# Designing a minibinder against a bacterial DUF1508 domain-containing protein

Target, a bacterial DUF1508 domain-containing protein: MAHKFKITAAKNGEFTAKFVYNSETMVWSENYKSKASAQNCIESIKKNAPSAAIVDLTKGEEGKGYRFEIAASKDGQTFVRFVAANNETMVRSETYKSKSSAKNCIKSVQERGPKAETVDEA

Starting binder: GLGDLTPEDRENMEEDIALARKNLPPEQAAEFERMFRQGYGAPPSERLDAIMNLQDRLAAAIKAQ

Co-folded model of the target and the binder:
Amino acid sequence: MAHKFKITAAKNGEFTAKFVYNSETMVWSENYKSKASAQNCIESIKKNAPSAAIVDLTKGEEGKGYRFEIAASKDGQTFVRFVAANNETMVRSETYKSKSSAKNCIKSVQERGPKAETVDEA
Amino acid sequence: GLGDLTPEDRENMEEDIALARKNLPPEQAAEFERMFRQGYGAPPSERLDAIMNLQDRLAAAIKAQ
Repeated sequence: MAHKFKITAAKNGEFTAKFVYNSETMVWSENYKSKASAQNCIESIKKNAPSAAIVDLTKGEEGKGYRFEIAASKDGQTFVRFVAANNETMVRSETYKSKSSAKNCIKSVQERGPKAETVDEA
Repeated sequence: GLGDLTPEDRENMEEDIALARKNLPPEQAAEFERMFRQGYGAPPSERLDAIMNLQDRLAAAIKAQ
């Protein structure tokens, strides 16, 4: 109810996959040329996020495989990426003022993502 | 309760409270501190939702400054 995936229209007829909590976008993908690719991104997150490692790059940690990365932005804030085994970023978050918020973003994707409905808004 | 927090959860709680104290007037920060302690003290099954709601409200309060 509070958490859902969305597929939204982007420019040039492309599509973005998003994970939202209430009205706020928590993480979003690159633009895809097809809805099918955006849907595949969502299904991969649902499948792989629950068991994915959490790698805090701000502490110099390293990881491989499907993983969440906690990273620093230029302004010293914190954001999250979910990275595929081939090292491509699947989704990224907004920046947070604290790692606690970034960690809760990760937990929400892991715990709420698999059960979240997908809404096609495109 | 607060007595069952992991060290990581306690560190996260202190970070949330510190953020409020840094960015808000003292009375408002104290109010957030009380709410965060209540949220982290919630049963584990309710804790994530409670804390995320408070973090969203804190972010909005900071933006309104």

Every structure and binding outcome here is computed, and none has been measured.

## Trial 1: Q55R

Gln55, on the binder's third helix, hydrogen-bonds to the target's Ser100 and Asn104 and rests against Ser101. Does Q55R improve predicted binding?

No, it is a regression, and the starting binder remains the incumbent, the best design so far. The variant cannot be placed reliably on the target. Arginine is probably too long for this spot, and its side chain cannot accept hydrogen bonds as glutamine's can.

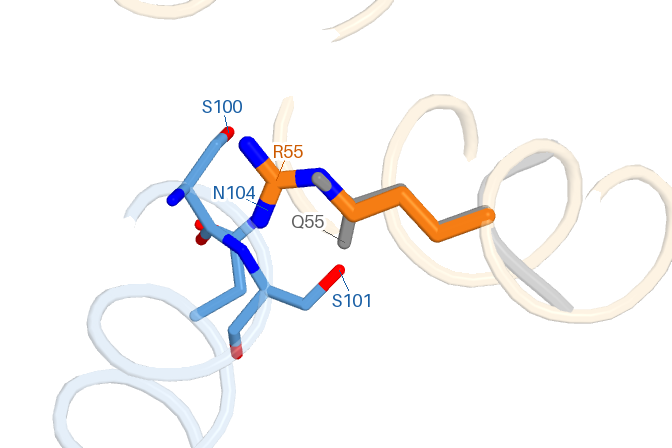
Q55R laid onto the earlier design's pose, with the old side chain gray, the new one orange, and target Ser100, Ser101 and Asn104 blue. Throughout, dashed lines are the polar contacts of just the one model drawn; a bond that most other predictions lack is treated as absent in the text.

## Trial 2: Q55G

Q55G removes the same binder side chain from beside target Ser100, Ser101 and Asn104. Is modelled binding weaker or stronger?

Weaker, and no convincing complex emerges. Glycine cannot supply the amide's hydrogen bonds, and its flexibility may also loosen the third helix.

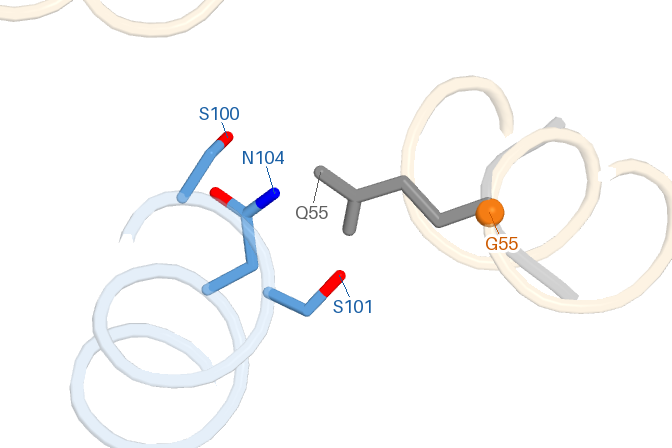
Q55G beside target Ser100, Ser101 and Asn104.

## Trial 3: L48D

Leu48, early in the binder's third helix, lies against target Asn104 and Lys107. What would you expect from L48D?

Expect weaker binding. The prediction leaves the binder's position uncertain. A negative charge might seem to suit a nearby lysine, but much of a lysine side chain is hydrocarbon, and leucine probably covers that surface better than a short, charged aspartate.

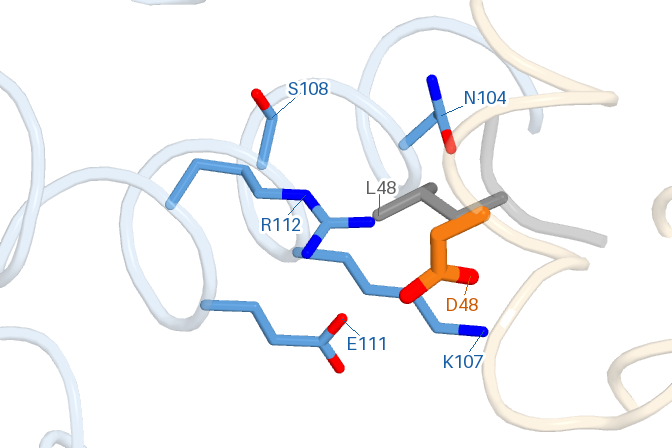
L48D with target Asn104, Lys107, Ser108, Glu111 and Arg112.

## Trial 4: L48E

Were the binder to carry L48E, putting a longer acid where leucine meets target Asn104 and Lys107, how would it fare against the incumbent?

Likely worse, again with no dependable bound structure. Since both acids lose, the position seems to need nonpolar bulk, which extra reach does not replace.

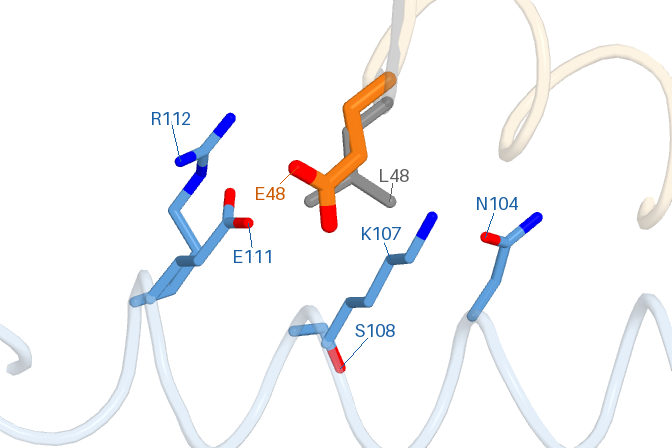
L48E laid onto the earlier design's pose, near target Asn104, Lys107, Ser108, Glu111 and Arg112.

## Trial 5: Q55E

Q55E keeps the shape of binder Gln55 but turns the amide that bonds to target Ser100 and Asn104 into a carboxylate. Is this a predicted improvement?

No, it ranks lower, and its contacts are uncertain. Glutamate cannot donate side-chain hydrogen bonds, and its charge is costly to bury. Together, arginine, glycine and glutamate suggest that this site prefers a neutral group that both donates and accepts.

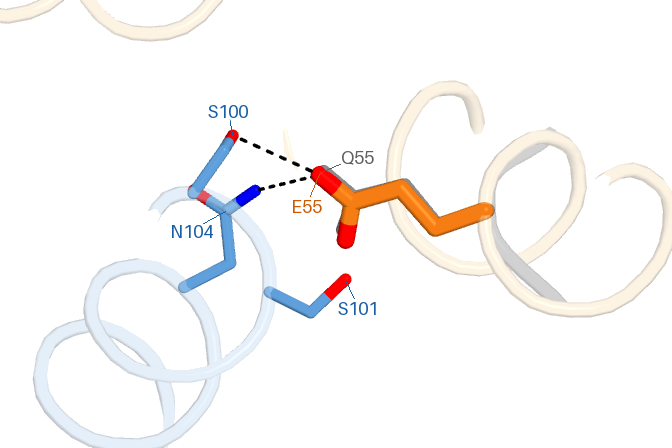
Q55E facing target Ser100, Ser101 and Asn104.

## Trial 6: D16P

Asp16, on the binder's first helix, hydrogen-bonds to target Ser100. Weaker or stronger in prediction: the binder with D16P?

Weaker, with no well-defined placement on the target. Proline removes the bonding carboxylate and also tends to disrupt helices. Either effect could be responsible.

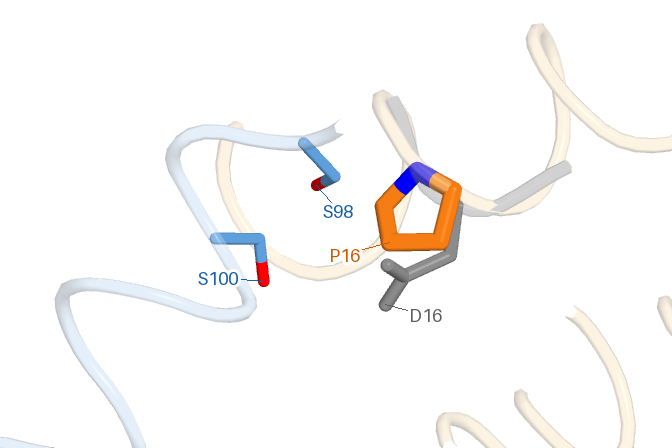
D16P near target Ser98 and Ser100.

## Trial 7: I51F

Ile51, on the binder's third helix, only grazes target Asn104. What would you expect if I51F were applied?

Expect binding to weaken. The modelled complex is too uncertain to show where the ring goes. A light contact need not mean spare room, and phenylalanine may crowd either the target or the binder's own helices.

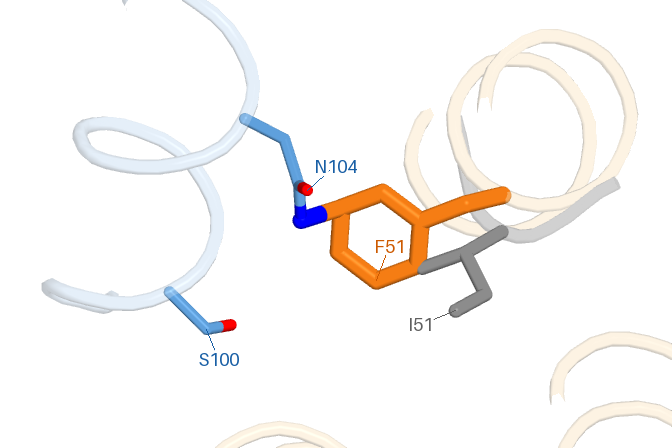
I51F beside target Ser100 and Asn104.

## Trial 8: D49A

Asp49, on the binder's third helix, forms a salt bridge with target Arg112. How would a binder carrying D49A compare with the incumbent?

It is predicted to do worse, and no trustworthy arrangement of the two proteins appears. Alanine suits a helix well, so the missing charge pair is the more plausible cause.

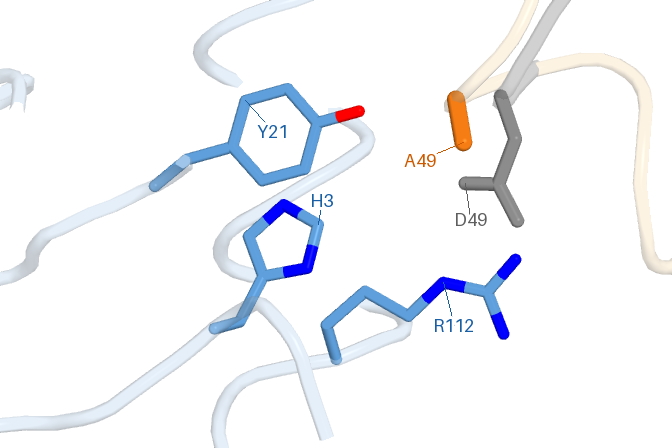
D49A with target His3, Tyr21 and Arg112.

## Trial 9: Y40H

Tyr40 reaches from the binder's second helix to hydrogen-bond with target Ser100. Does Y40H improve computed binding?

No, it is a step back, and the binding geometry is unresolved. Histidine can form hydrogen bonds, but it is shorter than tyrosine and may not span the distance to the serine.

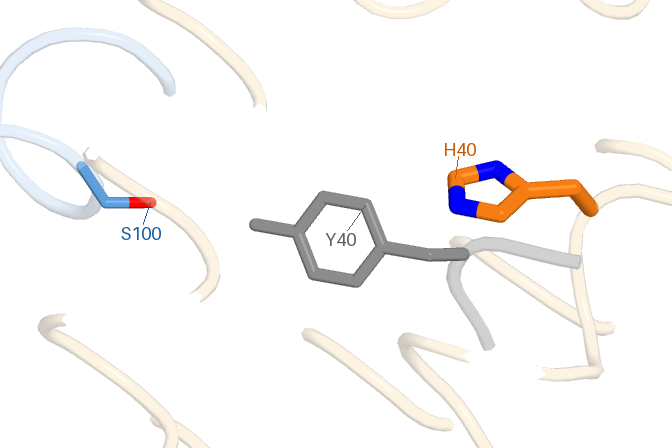
Y40H laid onto the earlier design's pose, with target Ser100.

## Trial 10: E15Q

Glu15, on the binder's first helix, sits against target Ser98 and hydrogen-bonds to the backbone of Lys99 and Ser100. Is predicted binding weaker or stronger with E15Q?

Weaker, and the variant finds no reliable seat. These target residues lie at the start of a helix, where exposed backbone NH groups favor a negative partner. Neutral glutamine probably caps that helix end less well.

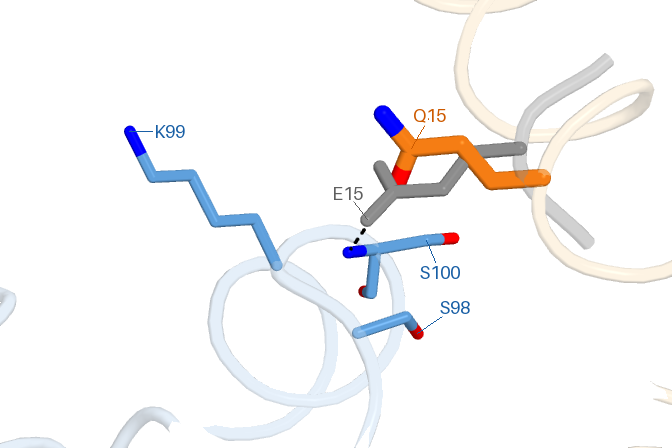
E15Q next to target Ser98, Lys99 and Ser100.

## Trial 11: D9E

Asp9, on the binder's first helix, makes a salt bridge with target Lys107. What would you expect from lengthening it through D9E?

Expect stronger binding, probably. D9E is carried forward in the new incumbent. Glu9 has no persistent contact with the target, so the contacts do not explain the gain. Glutamate's greater preference for helices may steady the binder while preserving its charge.

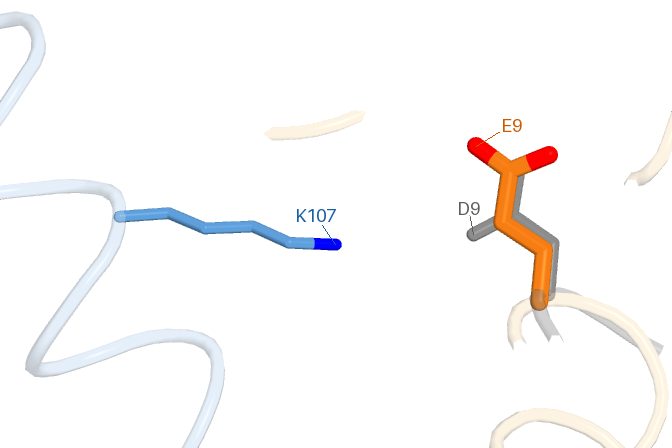
D9E with target Lys107.

## Trial 12: D16Q

Were the incumbent to carry D16Q, replacing the aspartate that hydrogen-bonds to target Ser100, how would it fare?

Likely far worse, with no credible bound model. Glutamine is comfortable in a helix, so backbone disruption is an unlikely explanation here. The losses with both proline and glutamine suggest that aspartate's short reach, its charge, or both are needed.

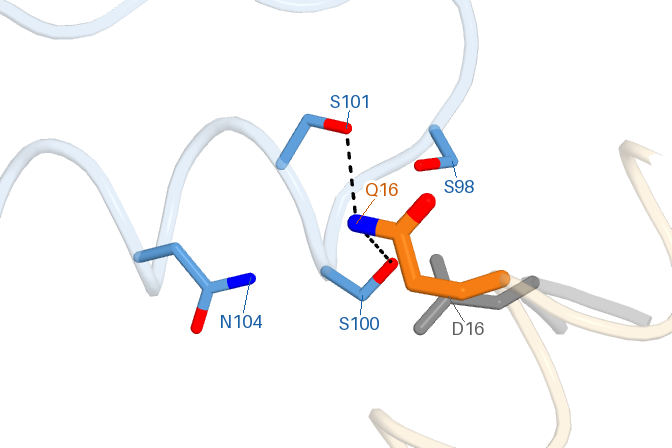
D16Q among target Ser98, Ser100, Ser101 and Asn104.

## Trial 13: E15D

In the incumbent, binder Glu15 touches target Ser98 and Lys99 and bonds to the backbone of Lys99 and Ser100. Is E15D a predicted improvement?

No, a regression, and its docking is uncertain. Aspartate keeps the charge but probably falls short of the target backbone. Read alongside E15Q, this suggests that length and charge both matter.

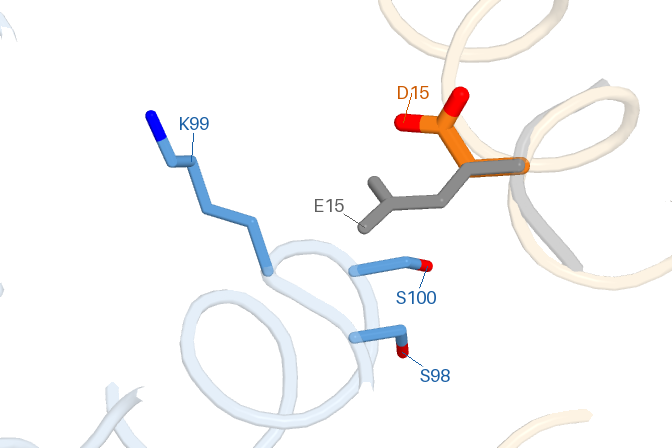
E15D beside target Ser98, Lys99 and Ser100.

## Trial 14: D56I

Asp56, on the binder's third helix, lies close to target Glu24, which is also negative. Weaker or stronger in the model: the binder with D56I?

Much stronger, making D9E+D56I the incumbent. Ile56 nestles against target Tyr21 and Glu24. Elsewhere, binder Leu48 gains a backbone hydrogen bond to target Asn104 and contacts with Glu111 and Arg112, while binder Met52 loses touch with target Asn104.

The mutation probably both relieves charge repulsion and gives the tyrosine ring a nonpolar neighbor, though this trial cannot separate the two effects.

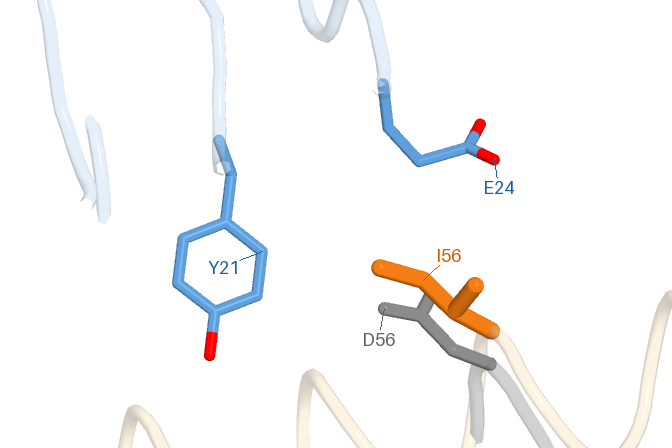
D56I with target Tyr21 and Glu24.

## Trial 15: E8V

Glu8, on the binder's first helix, forms a salt bridge with target Lys103. What would you expect from E8V?

Expect much weaker binding. Val8 makes no lasting target contact. Unlike binder Asp56, this acid faces an opposite charge, so replacing it likely sacrifices a useful attraction. Valine's poor fit to helices may add to the cost.

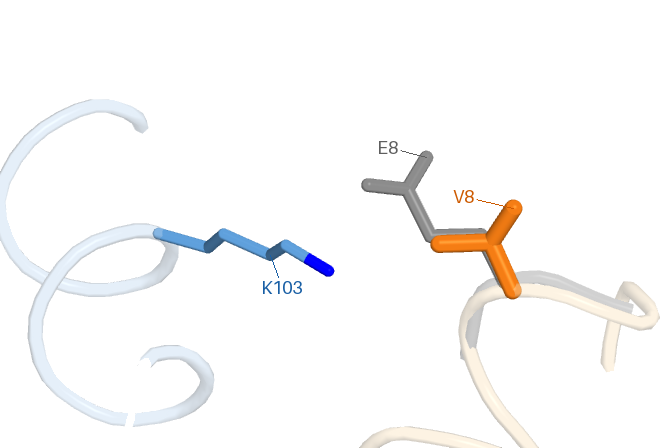
E8V near target Lys103.

## Trial 16: E15H

Binder Glu15 now rests on target Ser98 and bonds to the backbone of Lys99. With E15H, how would the binder fare against the incumbent?

Far worse, by prediction. His15 still touches Ser98, but the backbone bond is gone. Hydrogen bonds also vanish from binder Asn12 to target Lys103, from binder Tyr40 to target Ser100, and from the backbone of binder Leu48 to target Asn104. Such scattered losses suggest that the glutamate cap helps align the whole interface.

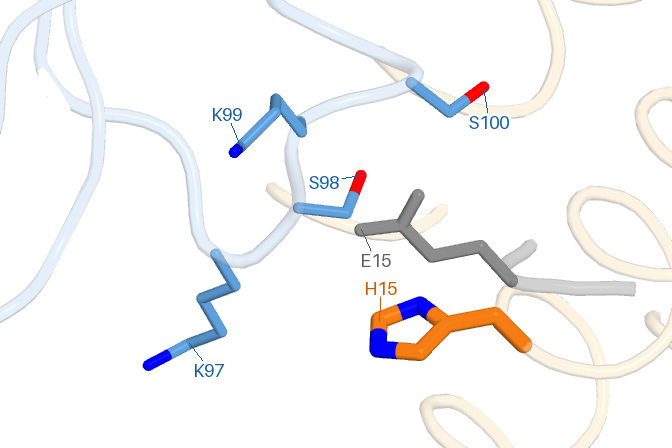
E15H with target Lys97, Ser98, Lys99 and Ser100.

## Trial 17: D49E

D49E lengthens the binder acid that pairs with target Arg112. Does it improve predicted binding?

Yes, and D9E+D49E+D56I becomes the incumbent. Glu49 keeps the salt bridge and also lies against target His3 and Tyr21, while binder Met52 regains contact with target Asn104. Given the loss with alanine, the likely lesson is that the charge is useful and the extra length adds packing against the target's strands.

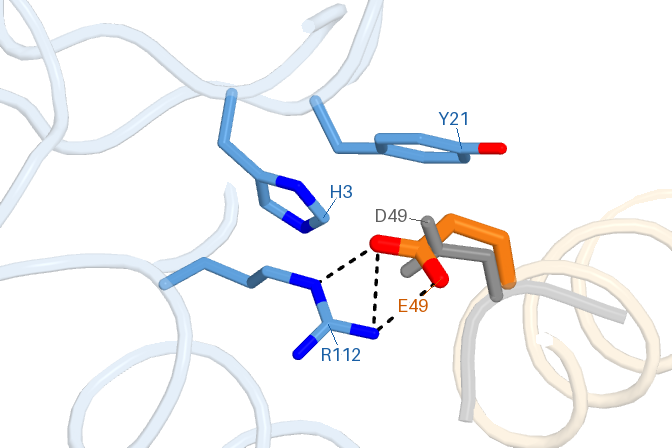
D49E beside target His3, Tyr21 and Arg112.

## Trial 18: I51V

I51V trims a carbon from the binder isoleucine that brushes target Asn104. Is computed binding weaker or stronger?

Neither: it ranks about the same, and the incumbent keeps Ile51. Val51 touches Asn104 just as lightly, and binder Leu48 loses its contact with target Glu111 at no evident cost. The position seems to tolerate a smaller branched residue more readily than a bulky ring.

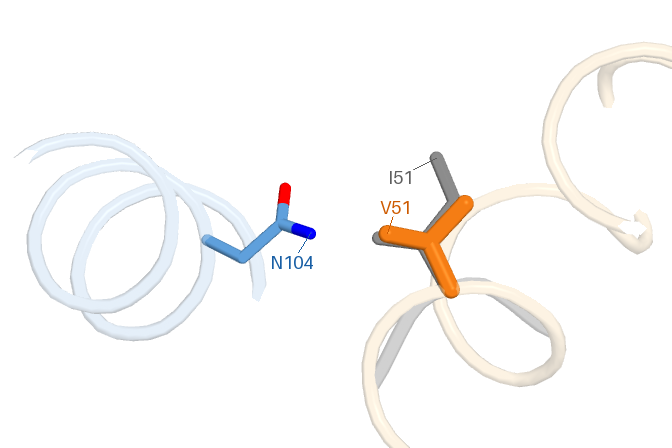
I51V next to target Asn104.

## The best design and what the target wants

The best design in the series carries D9E+D49E+D56I. It is predicted to bind far better than the starting binder, and its interface is modelled with confidence.

Its sequence: GLGDLTPEERENMEEDIALARKNLPPEQAAEFERMFRQGYGAPPSERLEAIMNLQIRLAAAIKAQ

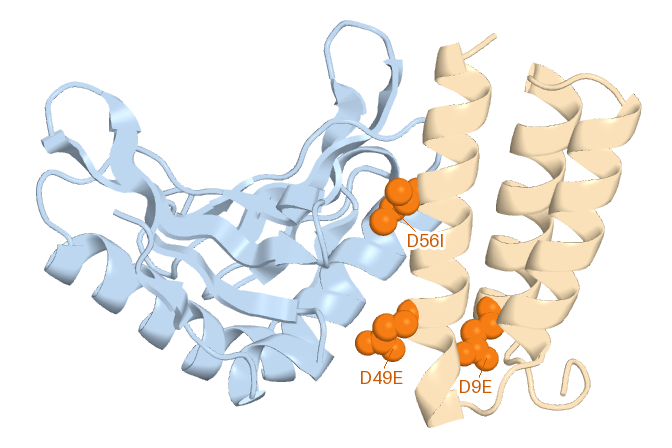
The whole final complex, with the target pale blue, the binder pale orange, and the side chains changed by D9E+D49E+D56I as orange spheres.

Around the start of the target helix, the predictions favor precisely sized polar groups. Binder Glu15 caps the backbone at target Lys99, binder Asp16 and Tyr40 bond to target Ser100, and binder Gln55 links target Ser100 and Asn104. Every replacement tried at these binder positions ranks lower, even the conservative ones.

Farther along that helix, they favor acids opposite the positive charges of target Lys103 and Arg112, supplied by binder Glu8 and Glu49. Glutamate is also preferred to aspartate at binder position 9, although it has no steady partner.

Nonpolar side chains are favored at binder position 48, where leucine lies along the target helix, and at 56, where isoleucine meets target Tyr21 and Glu24. Binder Asn12, Leu19, Met52, Asn53 and Ile62 also make contact, but no trial tests them.

The predictions argue against acids at binder positions 48 and 55, aspartate at 56, phenylalanine at 51, and removing the negative charge at 8, 15, 16 or 49.